Interviewer: The target is a cyclophilin-like domain-containing protein from Actinomycetes, possibly just one domain of it: MGTAIRFRNVHTFIDVTIDEDNPTVRSLIDQLPLTNLNFADNAGLEKLVRLPHKLTIAGSPASGIHPGDLICFTPWNSIAFWYDPAGYKPNKKLVHLGRYRATMTQLEQITAAPVTAEVLTA

The starting binder is an antibody Fv, with heavy (HC) and light (LC) chains each numbered sequentially: VH: QVQLVQSGAEVKKPGASVKVSCKASGYTFTSHFLHWVRQAPGQGLEWMGRIYPGDGLTKYAPRLQDRVTMTRDTSTSTVYMELSSLRSEDTAVYYCARLVAISPHLPDVWGQGTTVTVSS VL: DVVMTQSPLSLPVTLGQPASISCKSSQSVENYLFGNLLNWFQQRPGQSPRRLIYKASNRDSGVPDRFSGSGSGTDFTLKISRVEAEDVGVYYCMQLRHFPRTFGQGTRLEIK

Computed backbone of the complex, before any changes:
């Protein structure tokens, strides 16, 4: 897929490349743009936010977590930028949404102000 | 083989600054946090902060935030910890460490420690 | 700051006998995916600390099976089933769930 999602605020942006076609990713894209997303750090491992609208989960494969993944945690209806080494074993509560590149400074900045998520148009 | 090698012992007077180095080898320096932990004589361990060498982003313990600075030099794979306005209470062994909370594939690695003595 | 409270602070033990060290945190150290972000370290006299246990109950490579960790949430235990002379040192718990990272005060294990 060539689709990208931009997560931006007044300080920075992080672009996520959609590299997998699954029902959860399609559900996310269908909800964009989303505004007022308040990402928070969790345990020094991820920057996460709970989404305001339920994502479609059925039919999406289980995922592991690697640095540079955008991951959905299905019980919380949340998405997260993962940045520290984590378990690679697939977990049915996790769905892979895409890949990103960001500095630690960008990841810190994404939590500093409300974020808008939007599809990047070519 | 992963190694963290620290600079030698230092003796300082109150009010001075000290800068301790930590040279990393055996792994991708820019892809892992390095932490600084200190231990006063006969005391426990105190976490001072961490740096991400890839972009230099730091996070410091609030108690030390006004006096500690961590930097890195990617060309020499070296992290530095500088502590200013030294007091006798800063007398300690200072360790750099690669601390990994959750990965079964990456062991923690500690430097040998650097003794800093602050005396008049 | 999350306070980590160890007990006892001094632990004299007879060779070959079990030892048990308690660590209690002022807040839960549980992570929703990975469990308890609580590590145990050993510091032998004159040496740097060495990680023994990660995520409350997982032994690091090369750590003898007489060491075990247990607990969840706020209450954790390090156990040595049969103390050997080489086990002399100070033991620390460390939480990695919250910033700043914090250690327990240490438990000094000695052979009596």
């Amino acid at each position: 897929m060539g689709t990208a999602i931009r997560f931006r605020n007044v300080h920075t942006f992080i672009d996520v490349t959609i590299d997998e076609d699954n029902p959860t990713v399609r559900s996310l894209i269908d909800q964009l743009p989303l505004t007022n997303l308040n990402f928070a750090d969790n345990a020094g491992l991820e920057k996460l936010v709970r989404l305001p609208h339920k994502l479609t989960i059925a039919g999406s494969p289980a995922s592991g977590i690697h640095p540079g993944d955008l991951i959905c945690f299905t019980p919380w209806n949340s998405i997260a930028f993962w940045y520290d080494p984590a378990g690679y074993k697939p977990n049915k509560k996790l769905v892979h949404l895409g890949r990103y590149r960001a500095t630690m400074t960008q990841l810190e900045q994404i939590t500093a102000a409300p974020v808008t998520a939007e599809v990047l148009t070519a | 083989q992963v190694q963290l090698v620290q600079s030698g012992a230092e003796v300082k007077k109150p009010g001075a600054s000290v800068k301790v180095s930590c040279k990393a080898s055996g792994y991708t320096f820019t892809s892992h946090f390095l932490h600084w932990v200190r231990q006063a004589p006969g005391q426990g361990l105190e976490w001072m902060g961490r740096i991400y060498p890839g972009d230099g982003l730091t996070k410091y313990a609030p108690r030390l935030q006004d006096r500690v600075t961590m930097t890195r030099d990617t060309s020499t794979s070296t992290v530095y910890m500088e502590l200013s306005s030294l007091r006798s209470e800063d007398t300690a062994v200072y360790y750099c460490a690669r601390l990994v909370a959750i990965s079964p594939h990456l062991p923690d690695v500690w430097g040998q420690g650097t003794t800093v003595t602050v005396s008049s | 700051d999350v306070v980590m409270t160890q007990s006892p602070l001094s632990l004299p033990v007879t060779l070959g006998q079990p030892a048990s060290i308690s660590c209690k945190s002022s807040q839960s150290v549980e992570n929703y995916l990975f469990g308890n972000l609580l590590n145990w370290f050993q510091q032998r006299p004159g040496q740097s600390p060495r990680r023994l246990i990660y995520k409350a109950s997982n032994r690091d490579s090369g750590v003898p099976d007489r060491f075990s960790g247990s607990g969840s949430g706020t209450d954790f235990t390090l156990k040595i089933s049969r103390v050997e002379a080489e086990d002399v040192g100070v033991y620390y718990c460390m939480q990695l769930r919250h910033f700043p990272r914090t250690f327990g005060q240490g438990t000094r294990l000695e052979i009596k």

How does it sit?

Designer: LC Tyr32, Leu33 and Phe34 in CDR-L1 cover a largely hydrophobic target patch including Leu45, Phe73, Trp76, Trp82 and Leu94. CDR-H2 meets the helix around target Met104, CDR-H3 lies along the Pro85 loop, and CDR-L3 reaches target Ala43 and Gly44. These structures and every binding outcome are computed predictions, not measurements.

Interviewer: What does HC I102V do?

Designer: It is predicted to bind better and becomes the incumbent, the design later edits build on. In CDR-H3, isoleucine touches target Leu45, Pro85 and Ala86, while valine keeps only Leu45. The smaller side chain may ease crowding against the loop.

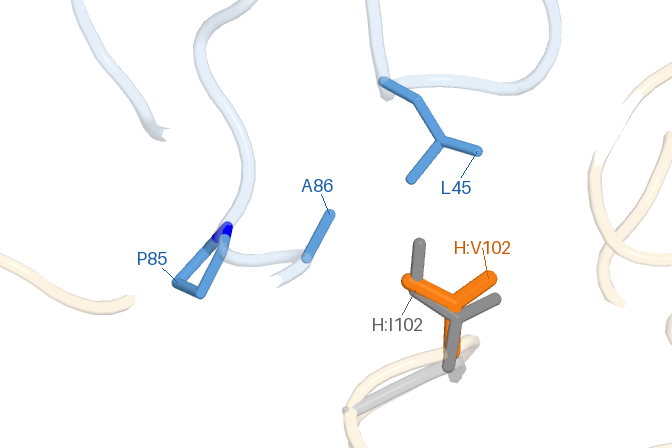
HC I102V, with the old side chain gray, the new one orange, and target Leu45, Pro85 and Ala86 blue. The close-ups each come from a single predicted structure, whose polar contacts are dashed; some don't hold up in repeat predictions, and the text doesn't count them.

Interviewer: And HC D55I?

Designer: That is predicted to be severely damaging. This CDR-H2 aspartate rests against target Thr103 and Met104, hydrogen-bonding to the Met104 and Thr105 backbones and the Thr105 side chain. Isoleucine cannot supply those bonds, a likely cause, though the variant has no reliable pose.

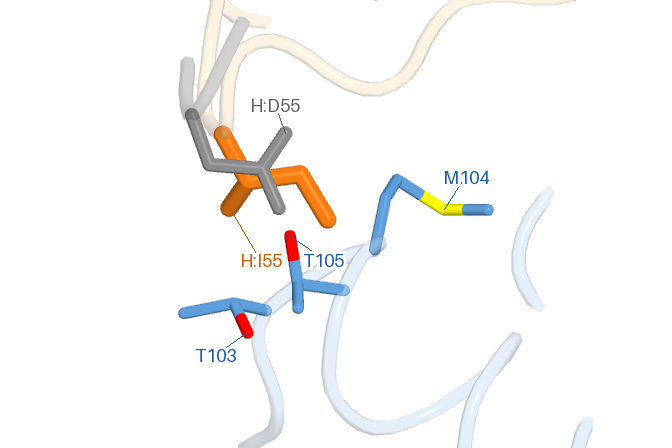
HC D55I overlaid on the earlier pose, beside target Thr103, Met104 and Thr105.

Interviewer: What about HC L57R + HC S103V?

Designer: The pair is predicted to bind far worse. HC Leu57 lies against target Met104 and Glu108, while HC Ser103 grazes target Pro85. The variant cannot be placed confidently, and neither edit can be blamed alone.

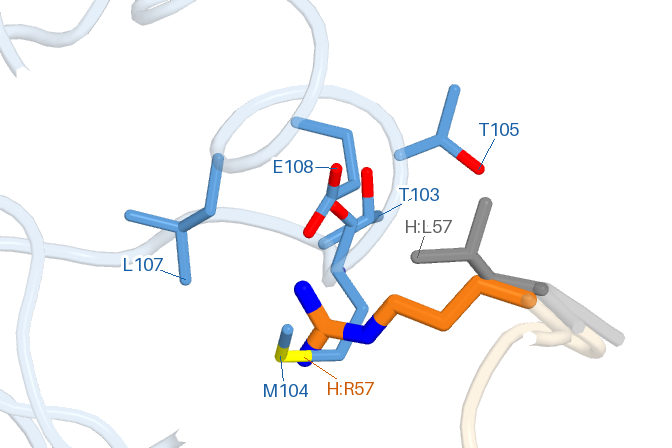
HC L57R overlaid on the earlier pose, with target Thr103, Met104, Thr105, Leu107 and Glu108.

Interviewer: How does LC L33M fare?

Designer: Predicted binding is far worse. Leucine nestles against target Phe73, Trp82 and Leu94, and its backbone hydrogen-bonds to target Tyr88. Methionine is also hydrophobic, but longer and more flexible, so shape may matter. Its own contacts are uncertain.

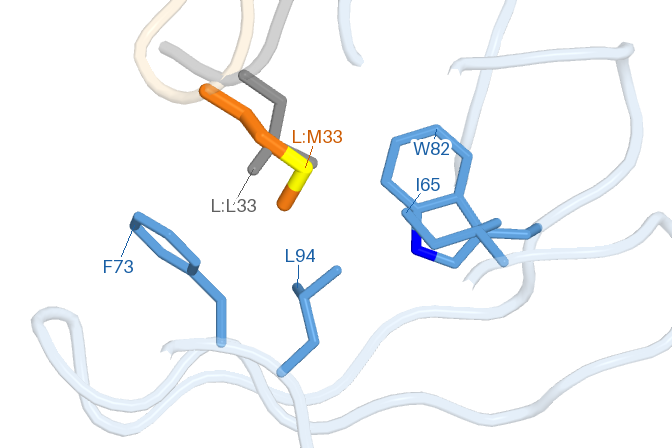
LC L33M among target Ile65, Phe73, Trp82 and Leu94.

Interviewer: And LC L33I?

Designer: This too is predicted to be severely damaging, with no dependable pose. Isoleucine matches leucine's size but branches nearer the backbone, suggesting that this aromatic patch needs leucine's particular shape.

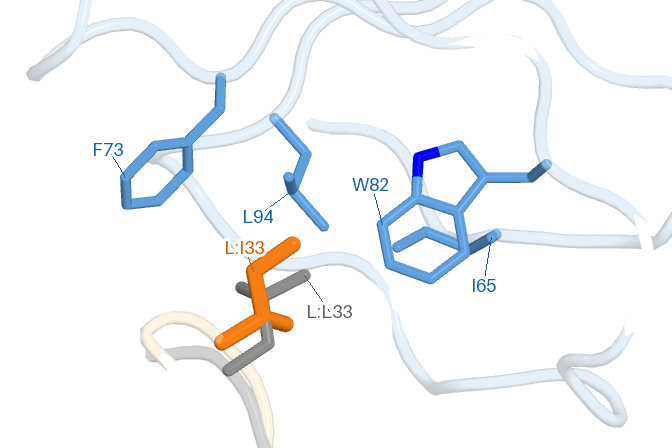
LC L33I among target Ile65, Phe73, Trp82 and Leu94.

Interviewer: What comes of HC Y52H + HC P104E?

Designer: The step is predicted to be advantageous, and both edits carry forward. Histidine preserves tyrosine's contact with target Met104 using a smaller ring. In CDR-H3, glutamate forms a salt bridge with target Lys89, where proline has no lasting partner. Either edit could account for the gain.

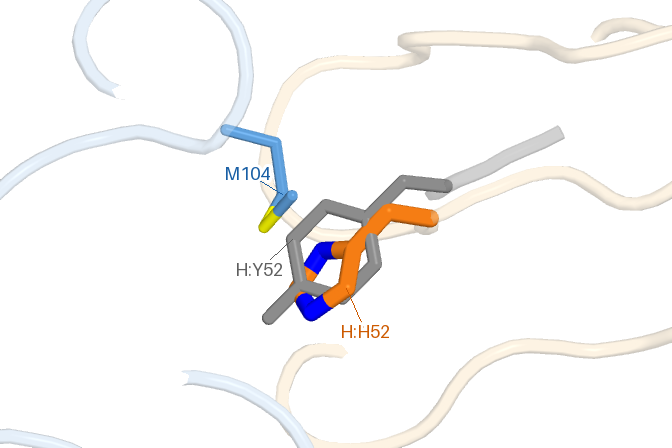
HC Y52H beside target Met104.

Interviewer: What about LC R97Q?

Designer: It is predicted to bind better and joins the incumbent. Both side chains at this CDR-L3 position only brush target Asn42 and Ala43, but LC Tyr32 gains contact with that asparagine. Removing a long, charged side chain may help CDR-L1 settle.

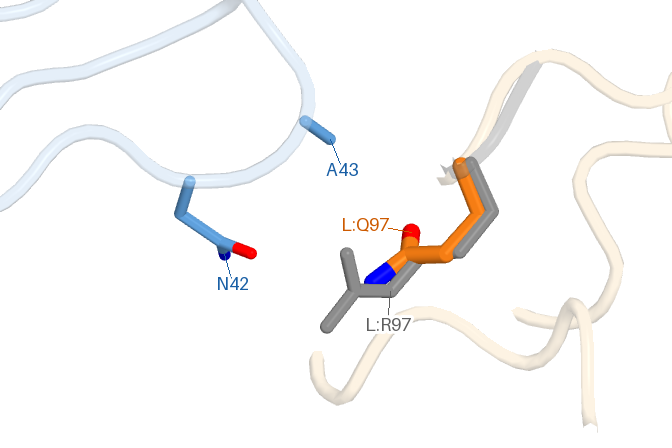
LC R97Q near target Asn42 and Ala43.

Interviewer: And LC Q97V + LC F99K?

Designer: Together they are predicted to bind worse, so neither stays. Valine just grazes target Ala43. Lysine trades phenylalanine's packing against target Gly44 for a salt bridge with Asp41, and LC Arg101 loses its hydrogen bond to the target Ala43 backbone. The new charge pair apparently does not repay those losses.

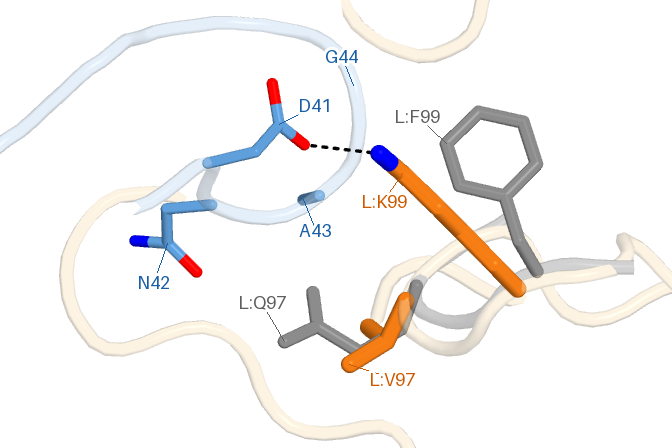
LC Q97V + LC F99K, with target Asp41, Asn42, Ala43 and Gly44.

Interviewer: How about HC S103T + LC K55R + LC H98Q?

Designer: Predicted binding improves, and all three enter the incumbent. Threonine hydrogen-bonds to the target Ala86 backbone, where serine only skims Ala86 and Gly87. In CDR-L2, arginine gives up lysine's faint contact with target Tyr88, and neither residue at LC position 98 steadily touches the target. This step alone cannot assign credit.

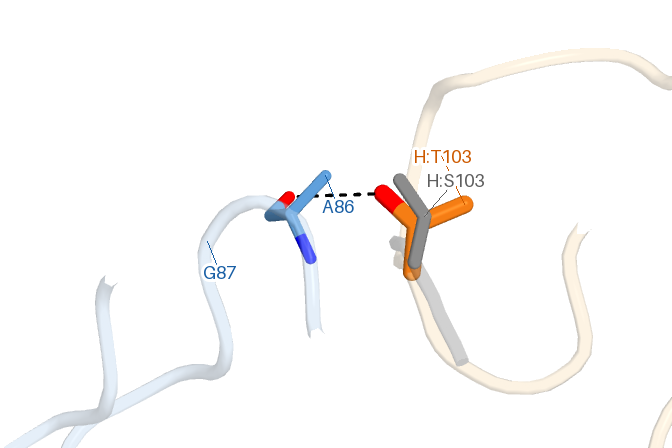
HC S103T beside target Ala86 and Gly87.

Interviewer: What happens on reverting with HC T103S?

Designer: It is predicted to be tolerated, binding about the same, so the incumbent keeps threonine. The hydrogen bond gives way to glancing contacts, while HC Leu106 gains packing against target Ala86. The previous gain may therefore owe more to the LC edits, though their contacts do not explain it.

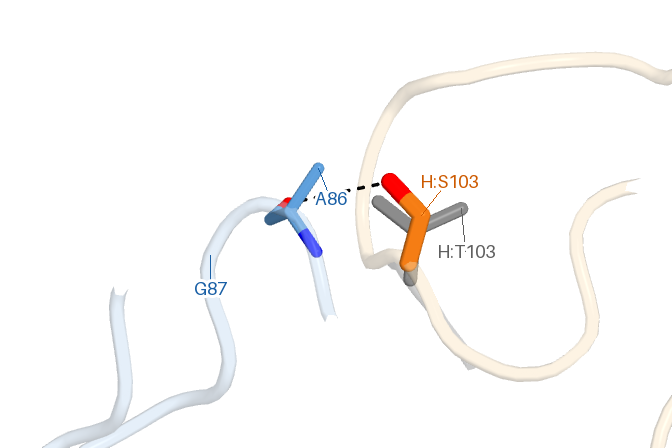
HC T103S beside target Ala86 and Gly87.

Interviewer: And HC T103P?

Designer: Predicted binding is again essentially unchanged, and threonine stays. Proline makes no persistent target contact, further suggesting that the bond to target Ala86 is dispensable.

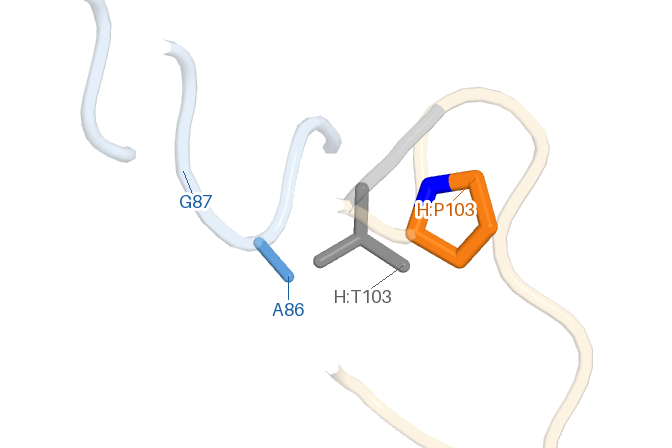
HC T103P near target Ala86 and Gly87.

Interviewer: What does HC F33W + HC H52Y + LC R55K do?

Designer: That combination is predicted to bind far worse. In CDR-H1, phenylalanine touches target Tyr83, Asp84 and Met104, whereas tryptophan retains only Met104. HC Tyr52 still meets that methionine, and LC position 55 stays unengaged. New contacts, HC Leu57 with target Thr105 and LC Leu33 with target Tyr88, do not compensate. Tryptophan may be too bulky, but the two reversions could also contribute.

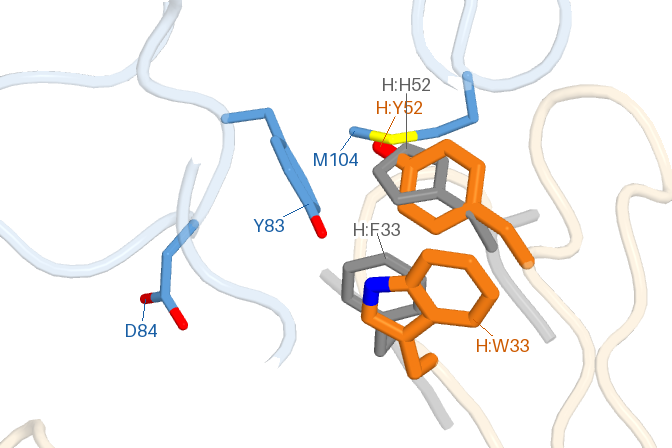
HC F33W + HC H52Y, with target Tyr83, Asp84 and Met104.

Interviewer: And HC S31D + HC H52Y + HC T58A?

Designer: The step is predicted to be damaging, and the incumbent stands. HC positions 31 and 58 have no steady contact before or after, and tyrosine keeps target Met104. HC Arg50 even gains a salt bridge with target Asp84, and HC Thr103 packs against target Ala86, so the contacts do not explain the loss. Both steps restoring tyrosine fare worse, hinting at a preference for histidine without isolating it.

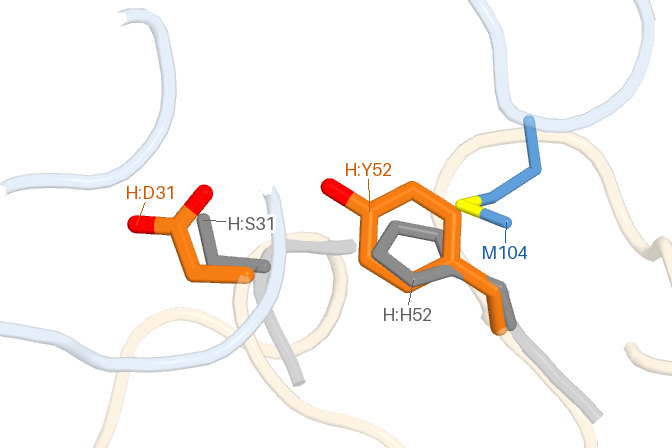
HC S31D + HC H52Y, with target Met104.

Interviewer: What about LC L33K + LC F99Y?

Designer: Far worse binding is predicted. Lysine keeps target Phe73 and forms a salt bridge with Glu46, but abandons Trp82 and Leu94. LC Tyr32 stops packing against that glutamate, and LC Tyr99 only skims target Gly44. HC Thr103 and Leu106 gain contact with target Ala86, and LC Asn31 hydrogen-bonds to target Asn42, yet the lost packing probably outweighs these additions.

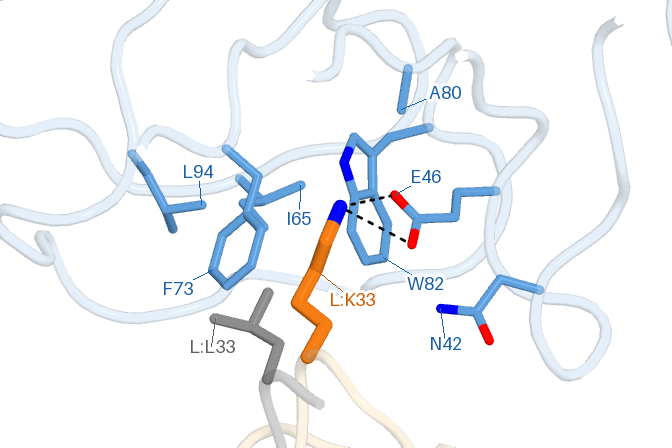
LC L33K amid target residues including Glu46, Phe73, Trp82 and Leu94.

Interviewer: Which design comes out best overall?

Designer: The incumbent carrying HC Y52H + HC I102V + HC S103T + HC P104E + LC K55R + LC R97Q + LC H98Q. It has a confidently modeled interface and is predicted to bind far better than the start: VH: QVQLVQSGAEVKKPGASVKVSCKASGYTFTSHFLHWVRQAPGQGLEWMGRIHPGDGLTKYAPRLQDRVTMTRDTSTSTVYMELSSLRSEDTAVYYCARLVAVTEHLPDVWGQGTTVTVSS VL: DVVMTQSPLSLPVTLGQPASISCKSSQSVENYLFGNLLNWFQQRPGQSPRRLIYRASNRDSGVPDRFSGSGSGTDFTLKISRVEAEDVGVYYCMQLQQFPRTFGQGTRLEIK

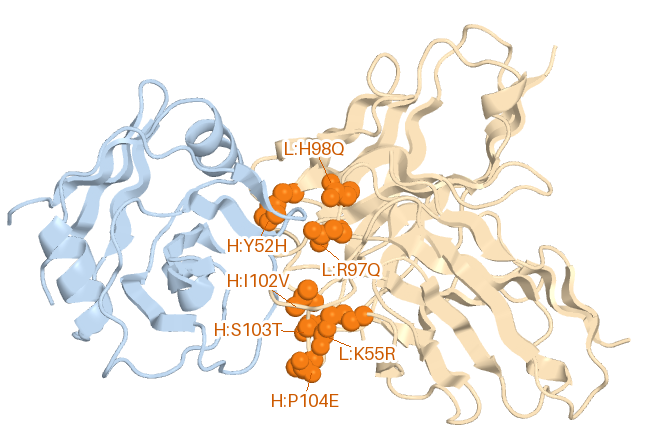
The final complex, target pale blue and binder pale orange, with side chains that differ from the start as orange spheres.

Interviewer: So what does this target want from a binder?

Designer: The predictions favor leucine at LC position 33, flanked by aromatic Tyr32 and Phe34, over the target's Phe73 and Trp82 patch. At the target Met104 helix, they favor hydrogen bonds from HC Asp55, with packing from HC Phe33, His52 and Leu57. LC Phe99 and Arg101 hold target Gly44 and Ala43.

They also favor compact valine at HC position 102 and neutral glutamine at LC position 97, while HC position 103 accepts serine, threonine or proline. HC Glu104 is less certain, since its salt bridge is not among the final contacts. They argue against reshaping LC Leu33 even conservatively, making HC Asp55 hydrophobic, or trading established packing for a salt bridge.